Designing an antibody against a lipoyl-binding domain

The surface this antibody covers is made of strands and adjoining loops, with glutamates and aspartates scattered among hydrophobic side chains and an occasional basic one. It belongs to a lipoyl-binding domain-containing protein from Burkholderiales.

Target sequence: MPSIPFTVTGRVIEVLVKPGDAVAAGDAVMTIESMKMEIPLEAEVAGTVAEVLVAAGQDIVEGQNAVVLE

Starting antibody variable domains, heavy and light: VH: EVQLVESGPALVKPTQTLTLTCSFSGFSFDPGRVRLSWIRQPPGKALEWLALIRYGFDDDYITYSSSLKTRLTISKDTSKSQVVLTMTNMDPVDTATYYCARATYLYPTRRLAADLWGRGTLVTVSS VL: QPVLTQPPSASGTPGQRVTISCSGSSSLLGKRAVSWYQQVPGTAPKLLIYGNSNRPSGVPDRFSGSKSATSASLAISGLQSEDEADYYCAAFDFSGGLQLVFGGGTKLTVL

Modelled complex:
């Protein structure tokens, strides 16, 4: 089961996907604020979202899983 | 109905400070969800991005055009559903139509775009 | 400084297919989606294409978009007189803070 991990430490600004959504490689699944910058978290591979592990406003760390794909 | 309306003075003298207001309706200014931007266009010339604000959880996220950042301040007033731009030390070259636009991540690609524009307000800077 | 470059003008006759190019660096266009805006003279810009190739509701399917690592293209098939307008490509750049980069615009004349 592939996961999309956070690539930076920061805070989730907006979650752009829900369970059942299809994503293509390069699609943003959420946005993060890190060091006063907005950074999109993008899927590396295509898939269907199985689970979203975080919510908007949540603090997160690099390497933590954000989304599970089916 | 979802809309943005720009307001401010039609005429400004050189060296004065311009204050523009973008009033929005038909959508909420929620944390992380809405980004409002100012863009200007001198008569017969190209669009030029000025500034962007996004409502934040603690602090607002704000960015400015690097060439104009010392002259620009953007802020919000959520009680009035307004975003305000100030631009100091106006000069005749700043004569332009000033637009407010909303930036949104659009389904299904989830890519950011300016999906809603106000009709613009012409500001003339003349002595 | 991120830059998007468009030809200053394009022209066609009704029924033709015309294309408008937009070029940029691989660090911008290789990473970021392009949007296109139509501006009819005397009016505000409106979103025409987003995410490189998607049309918002109400945009006819004769408008299409494509993108490579260093260029994007807007195509208009079945050209009509009301398509006479200025067309801007744009991209949101996230490096150094979120900013909106516009091309210089292309004036399309319908002969």
């Amino acid at each position: 089961m592939p996961s999309i991990p956070f690539t930076v430490t920061g805070r989730v600004i907006e979650v752009l996907v829900k369970p059942g959504d299809a994503v293509a490689a390069g699609d943003a699944v959420m946005t993060i604020e890190s060091m006063k910058m907005e950074i999109p978290l993008e899927a590396e591979v295509a898939g269907t979202v199985a689970e979203v592990l975080v919510a908007a406003g949540q603090d997160i760390v690099e390497g933590q899983n954000a989304v599970v794909l089916e | 109905e979802v809309q943005l309306v720009e307001s401010g003075p039609a005429l400004v003298k050189p060296t004065q400070t311009l204050t523009l207001t973008c009033s929005f309706s038909g959508f909420s200014f929620d944390p992380g969800r809405v980004r409002l931007s100012w863009i200007r266009q001198p008569p017969g010339k190209a669009l030029e991005w000025l500034a962007l604000i996004r409502y934040g959880f603690d602090d607002d996220y704000i960015t400015y055009s690097s060439s104009l950042k010392t002259r620009l301040t953007i802020s919000k007033d959520t009680s009035k559903s307004q975003v305000v731009l100030t631009m100091t030390n106006m000069d005749p070259v700043d004569t332009a139509t000033y637009y407010c636009a909303r930036a949104t991540y659009l389904y299904p690609t989830r890519r950011l775009a300016a999906d809603l524009w106000g009709r613009g307000t012409l500001v003339t800077v003349s002595s | 400084q991120p830059v998007l470059t468009q030809p200053p003008s394009a022209s066609g006759t009704p029924g033709q297919r015309v294309t408008i190019s937009c070029s940029g660096s691989s660090s911008l266009l290789g990473k970021r989606a392009v949007s296109w805006y139509q501006q009819v003279p005397g009016t505000a810009p409106k979103l025409l294409i987003y995410g490189n190739s998607n049309r918002p509701s109400g945009v006819p399917d004769r408008f299409s978009g494509s993108k490579s690592a260093t260029s994007a293209s807007l195509a208009i098939s079945g050209l009509q007189s009301e398509d006479e307008a200025d067309y801007y490509c744009a991209a949101f750049d996230f490096s150094g803070g979120l900013q909106l980069v516009f091309g210089g615009g292309t004036k399309l004349t319908v002969l």

Numbering runs sequentially along each chain, without an antibody numbering scheme. All structures and binding changes here are computed, not measured. Each new design is built from, and compared with, the best so far, called the working design.

What happens on swapping heavy aspartate 59 to glycine? Predicted binding is stronger, and the swap is kept. The aspartate only grazes target Lys36 and the glycine has no consistent partner, so the contacts do not explain the gain.

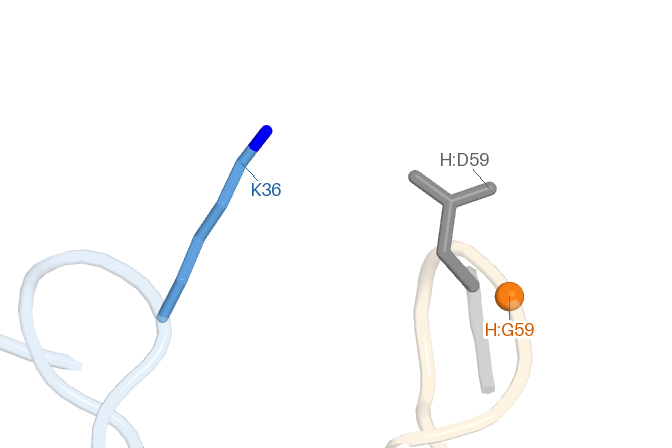
Heavy aspartate 59 to glycine near target Lys36, with the old side chain in gray, the new in orange and the target in blue. In every panel, a dashed line is a polar contact in that particular model; the text counts only contacts that most of the models share.

What about heavy tyrosine 105 to isoleucine? Predicted binding is much weaker, so the tyrosine stays. It rests against target Leu16 and Thr31 and hydrogen-bonds to Glu38, whereas the isoleucine design cannot be reliably placed on the target. A smaller, branched side chain probably cannot replace the ring's reach and polar tip.

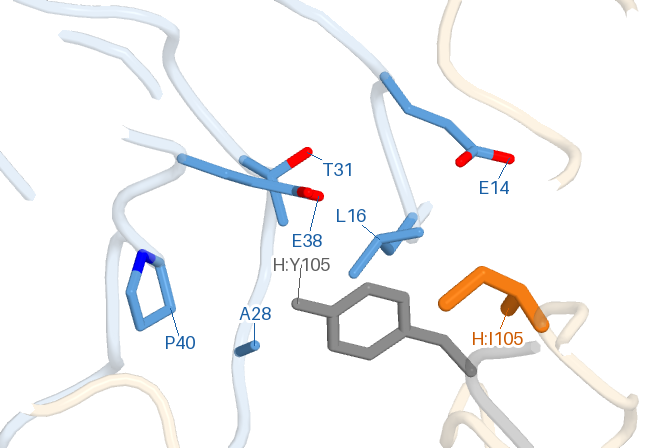
Heavy tyrosine 105 to isoleucine, with target Leu16, Thr31 and Glu38.

How does a design fare with heavy arginine 33 to lysine and heavy arginine 110 to tyrosine? Its predicted binding is far weaker, and it is dropped. Heavy Lys33 sits more snugly against target Glu14. Heavy Tyr110 still touches target Leu16 and Val17, but trades a salt bridge with Asp21 for a hydrogen bond and loses the bonds to the Leu16 and Ala22 backbone. Those losses may be responsible, though neither swap is tested alone.

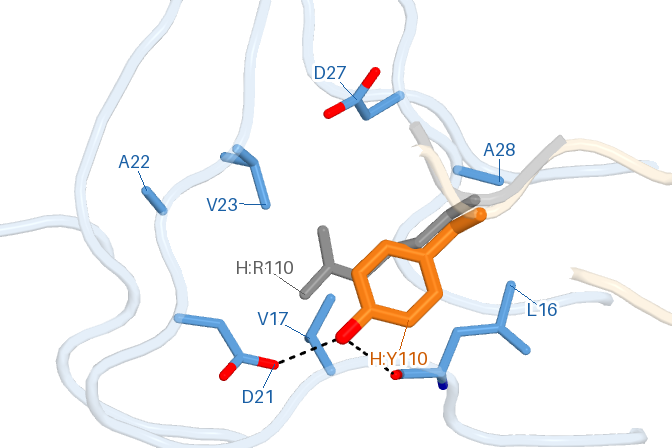
Heavy arginine 110 to tyrosine, with target Leu16, Val17, Asp21 and Ala22.

What follows from heavy glycine 32 to glutamate, heavy arginine 35 to tyrosine and light glycine 97 to tyrosine? Much weaker predicted binding rules this design out. Heavy Arg35 bridges to target Glu14 and Glu38, while its replacement offers only packing and a hydrogen bond to Glu38. Heavy Glu32 brushes target Glu14, and light Tyr97 meets target Met37. A more negative antibody surface plausibly suits these glutamates poorly.

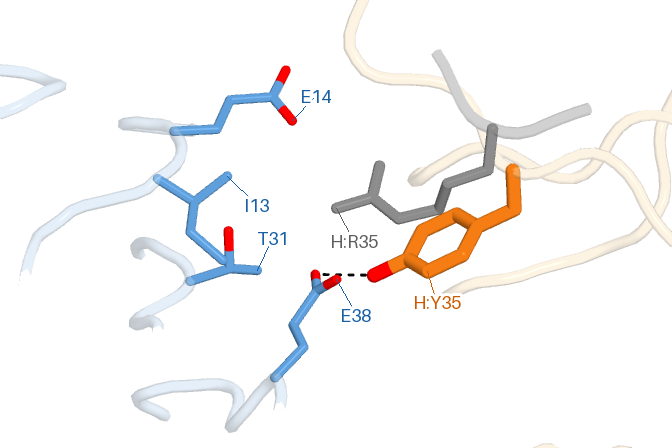
Heavy arginine 35 to tyrosine, with target Glu14 and Glu38.

What if heavy tyrosine 105 to isoleucine comes with heavy arginine 110 to phenylalanine and light glycine 97 to tyrosine? Predicted binding is far weaker, and none is kept. The modelled complex is too uncertain for its contacts to be read, as with the isoleucine alone.

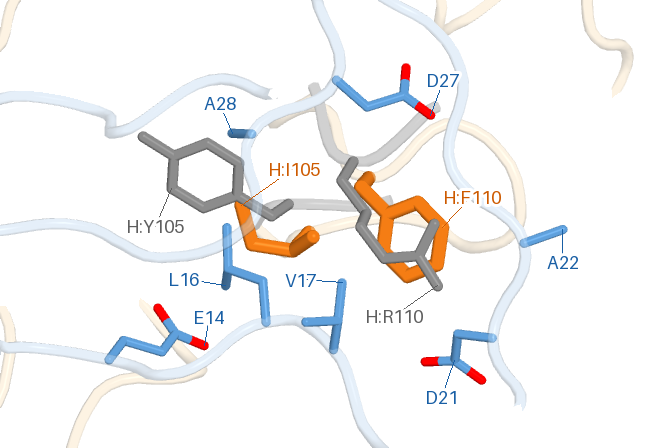
Heavy arginine 110 to phenylalanine and tyrosine 105 to isoleucine, with target Leu16, Asp21 and Asp27.

How about heavy threonine 109 to proline with light leucine 98 to alanine? Predicted binding is stronger, and both join the working design. Each position only skims the target, before and after. Elsewhere, heavy Arg54 leaves target Ile13 and gains a salt bridge to Glu14 and a hydrogen bond to Thr31, while heavy Tyr61 shifts from target Met37 and Glu38 to Ile13. The pair may act indirectly, by changing how the loops sit.

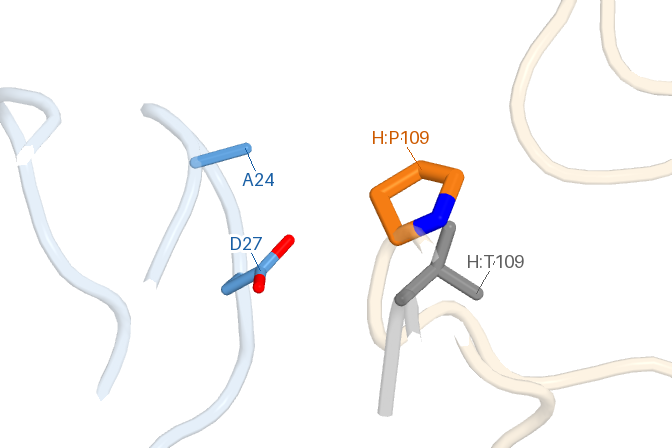
Heavy threonine 109 to proline, with target Ala24 and Asp27.

What do light serine 95 to glycine and light glycine 97 to tyrosine do? They make predicted binding weaker and are discarded. Light position 95 still just brushes target Met37, and the new tyrosine leans on target Lys36. Heavy Arg54 loses its hydrogen bond to target Thr31, but other contacts form, leaving the cause unclear.

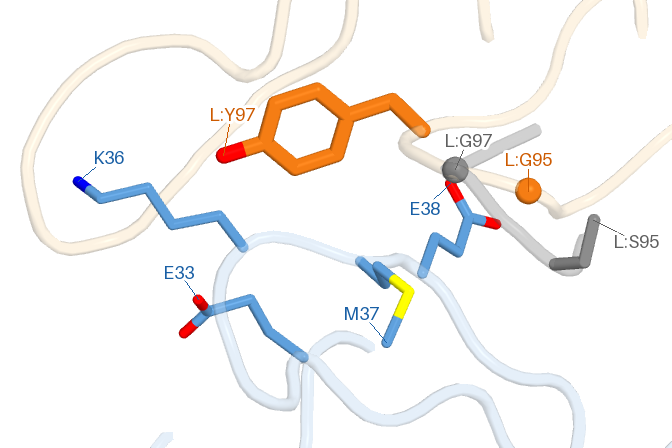
Light serine 95 to glycine and glycine 97 to tyrosine, with target Lys36 and Met37.

And heavy tyrosine 105 to serine with light phenylalanine 94 to proline? Predicted binding is much weaker, so the working design stands. The tyrosine covers target Leu16, Ala28 and Thr31, and the phenylalanine covers target Pro40. Without both rings no dependable binding arrangement emerges, probably because too much packing is lost.

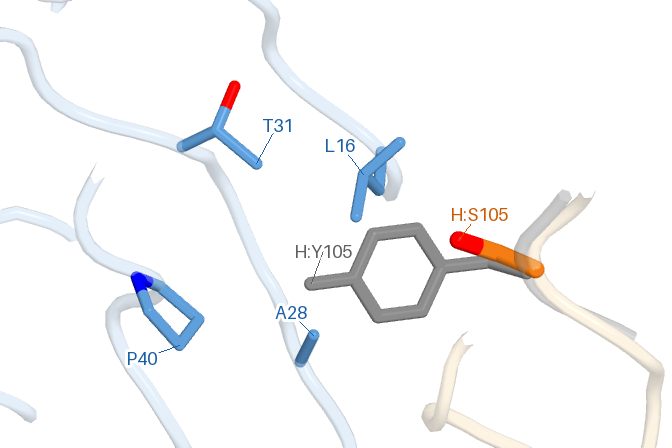
Heavy tyrosine 105 to serine, laid onto the earlier design's pose, with target Leu16, Ala28 and Thr31.

What is the effect of heavy proline 31 to lysine? Predicted binding is essentially unchanged, and the swap is not adopted. Neither residue holds a lasting contact with the target.

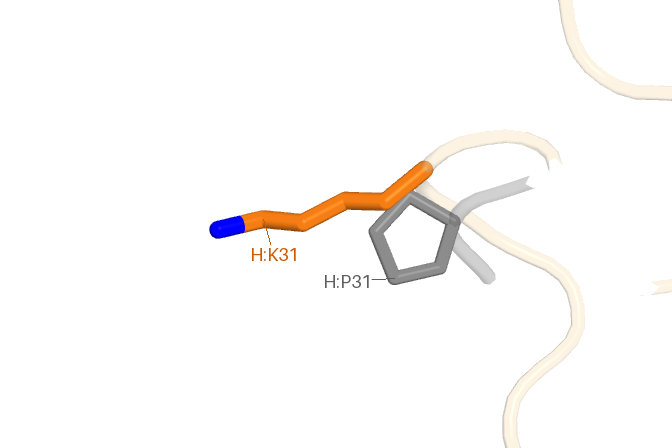
Heavy proline 31 to lysine, with no target residue close enough to draw.

What comes of heavy arginine 54 to glycine, heavy arginine 110 to asparagine and light serine 95 to aspartate? This design has far weaker predicted binding and is set aside. Heavy Gly54 gives up the salt bridges to target Glu14 and Glu38. Heavy Asn110 still bonds to the target backbone but loses the bridges to Asp21 and Asp27, and light Asp95 finds no partner. Lost charge pairing at both acidic patches is the likely cost.

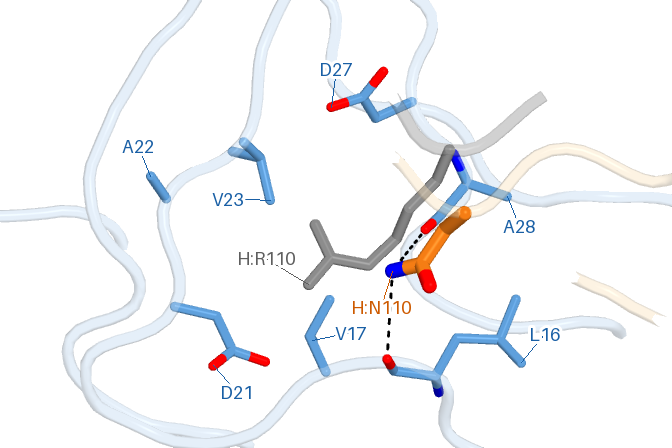
Heavy arginine 110 to asparagine, with target Leu16, Asp21, Asp27 and Ala28.

How do light phenylalanine 94 to tyrosine and light glycine 97 to tyrosine fare? Predicted binding is weaker, and neither is retained. Light Tyr94 stays against target Pro40, and light Tyr97 gains a hydrogen bond to target Glu33. Heavy Arg35 replaces heavy Arg33 in pairing with target Glu14, and heavy Arg54 again loses its bond to target Thr31. The added bulk may be nudging the interface.

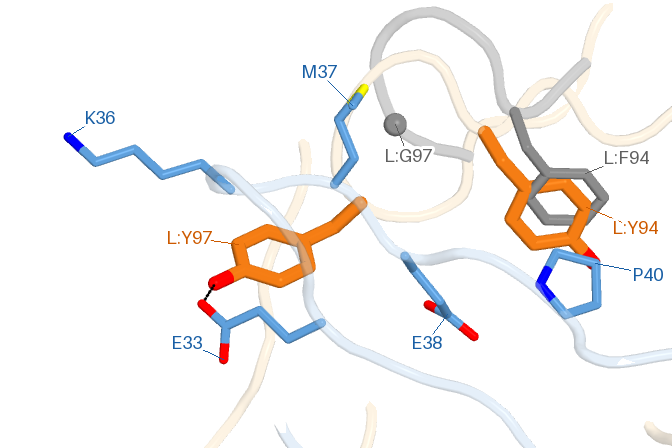
Light phenylalanine 94 to tyrosine and glycine 97 to tyrosine, with target Glu33 and Pro40.

What about heavy proline 31 to lysine, heavy tyrosine 61 to aspartate and heavy threonine 104 to glutamine? Together they give stronger predicted binding and are carried forward. Heavy Tyr61 touches target Ile13 and hydrogen-bonds to Glu33. The aspartate instead forms a salt bridge with target Lys36, although it lies near the like-charged Glu33. Heavy Phe57 also gains target Val12, while heavy Asp58 loses its bridge to target Arg11. The other two swaps make little or no contact, so the new bridge is a plausible but unproven explanation.

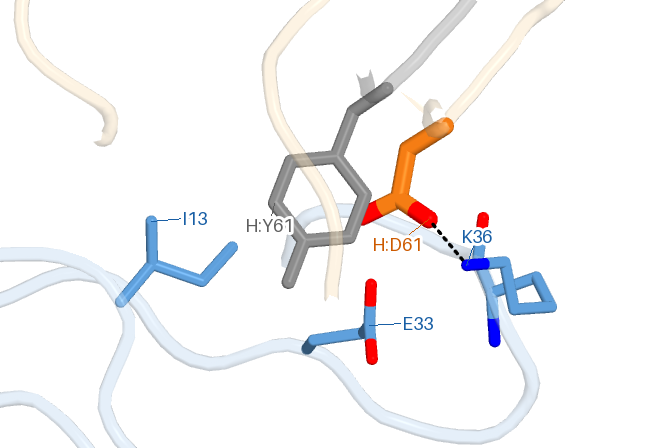
Heavy tyrosine 61 to aspartate, with target Ile13, Glu33 and Lys36.

What does heavy leucine 112 to arginine do? Predicted binding becomes much weaker, and the leucine stays. The leucine has no regular target contact, whereas the arginine pairs with target Glu38. However, heavy Arg54 loses its hold on target Glu14 and Thr31. The newcomer may crowd a site that other arginines already serve.

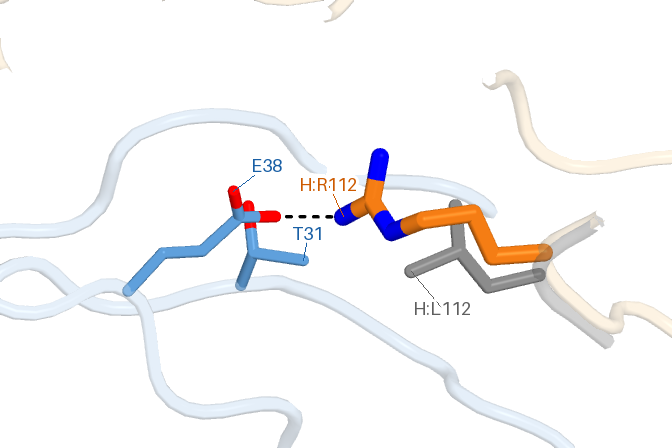
Heavy leucine 112 to arginine, with target Thr31 and Glu38.

What happens with heavy aspartate 61 to tyrosine and heavy arginine 111 to glutamine? Predicted binding is weaker, so both are dropped. The tyrosine recovers its earlier contacts but forfeits the bridge to target Lys36. The glutamine keeps a bond to the backbone of target Gly26 but loses the bridge to Asp27. Either loss could matter.

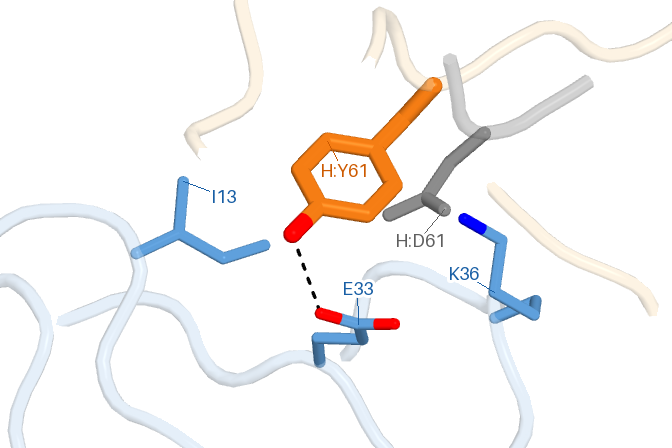
Heavy aspartate 61 to tyrosine, with target Ile13, Glu33 and Lys36.

How does heavy arginine 54 to leucine combine with heavy proline 109 to arginine? The result is weaker predicted binding, and the working design is unchanged. Heavy Leu54 keeps target Ile13 but loses Glu14, Thr31 and Glu38. New salt bridges from heavy Arg109 to target Asp27 and from heavy Arg35 to target Glu14 apparently do not compensate.

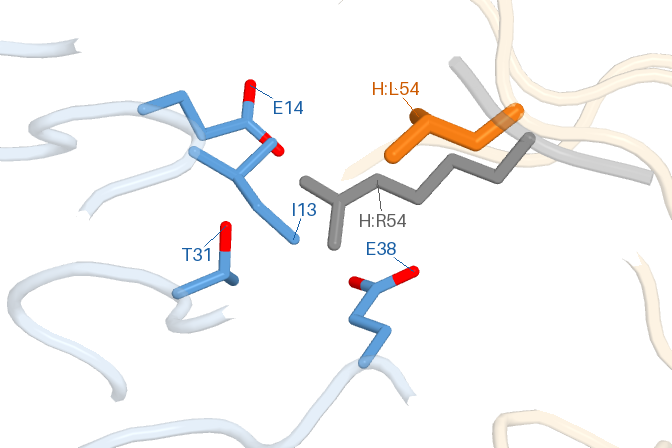
Heavy arginine 54 to leucine, with target Ile13, Glu14, Thr31 and Glu38.

What about heavy tyrosine 55 to phenylalanine with heavy tyrosine 105 to histidine? Predicted binding is far weaker, and neither is kept. No trustworthy placement on the target emerges. Heavy Tyr55 only grazes target Ile13, so losing heavy Tyr105 from target Leu16, Ala28 and Thr31 seems the likelier cause.

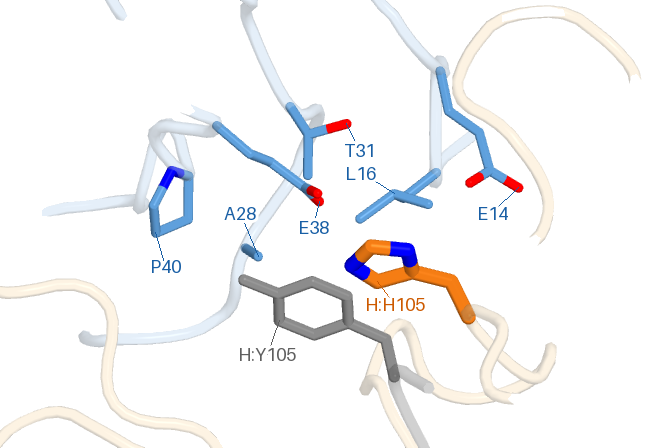
Heavy tyrosine 105 to histidine, with target Leu16, Ala28 and Thr31.

The best design overall has far stronger predicted binding than the start, and its interface is modelled with confidence. Its heavy chain carries proline 31 to lysine, aspartate 59 to glycine, tyrosine 61 to aspartate, threonine 104 to glutamine and threonine 109 to proline. Its light chain carries leucine 98 to alanine.

Final sequences: VH: EVQLVESGPALVKPTQTLTLTCSFSGFSFDKGRVRLSWIRQPPGKALEWLALIRYGFDGDDITYSSSLKTRLTISKDTSKSQVVLTMTNMDPVDTATYYCARAQYLYPPRRLAADLWGRGTLVTVSS VL: QPVLTQPPSASGTPGQRVTISCSGSSSLLGKRAVSWYQQVPGTAPKLLIYGNSNRPSGVPDRFSGSKSATSASLAISGLQSEDEADYYCAAFDFSGGAQLVFGGGTKLTVL

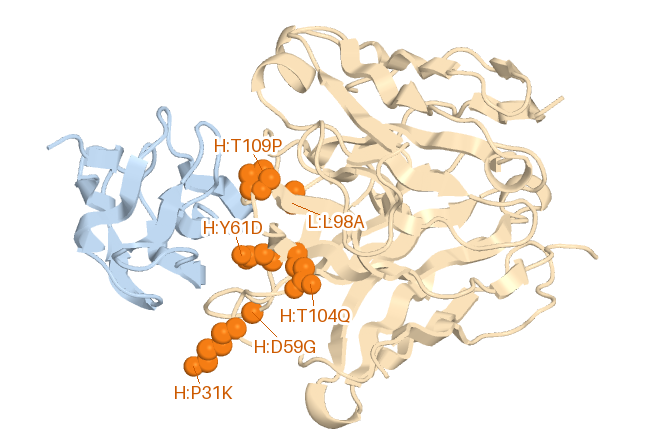
The whole final complex, with the target in pale blue, the antibody in pale orange and side chains that differ from the start as orange spheres.

For this target, the predictions favor arginines facing the acidic patches: heavy Arg35 and Arg54 at target Glu38 and Glu14, and heavy Arg110 and Arg111 at target Asp21, Asp27 and the nearby backbone. They also favor tyrosine at heavy 105, over target Leu16, Ala28 and Thr31. Heavy Phe57 on target Ile13, light Phe94 on target Pro40 and light Arg32 at target Glu42 round out the modelled interface, though none is tested alone. Around these, glycine is favored at heavy 59, and heavy Asp61, heavy Pro109 and light Ala98 belong to favorable combinations.

The predictions argue against replacing heavy Tyr105, stripping out the interface arginines or adding another at heavy 112. Tyrosine at light 97 also appears only in designs with weaker predicted binding, though always alongside other swaps. A new contact seems to be worth little if it unsettles those already in place.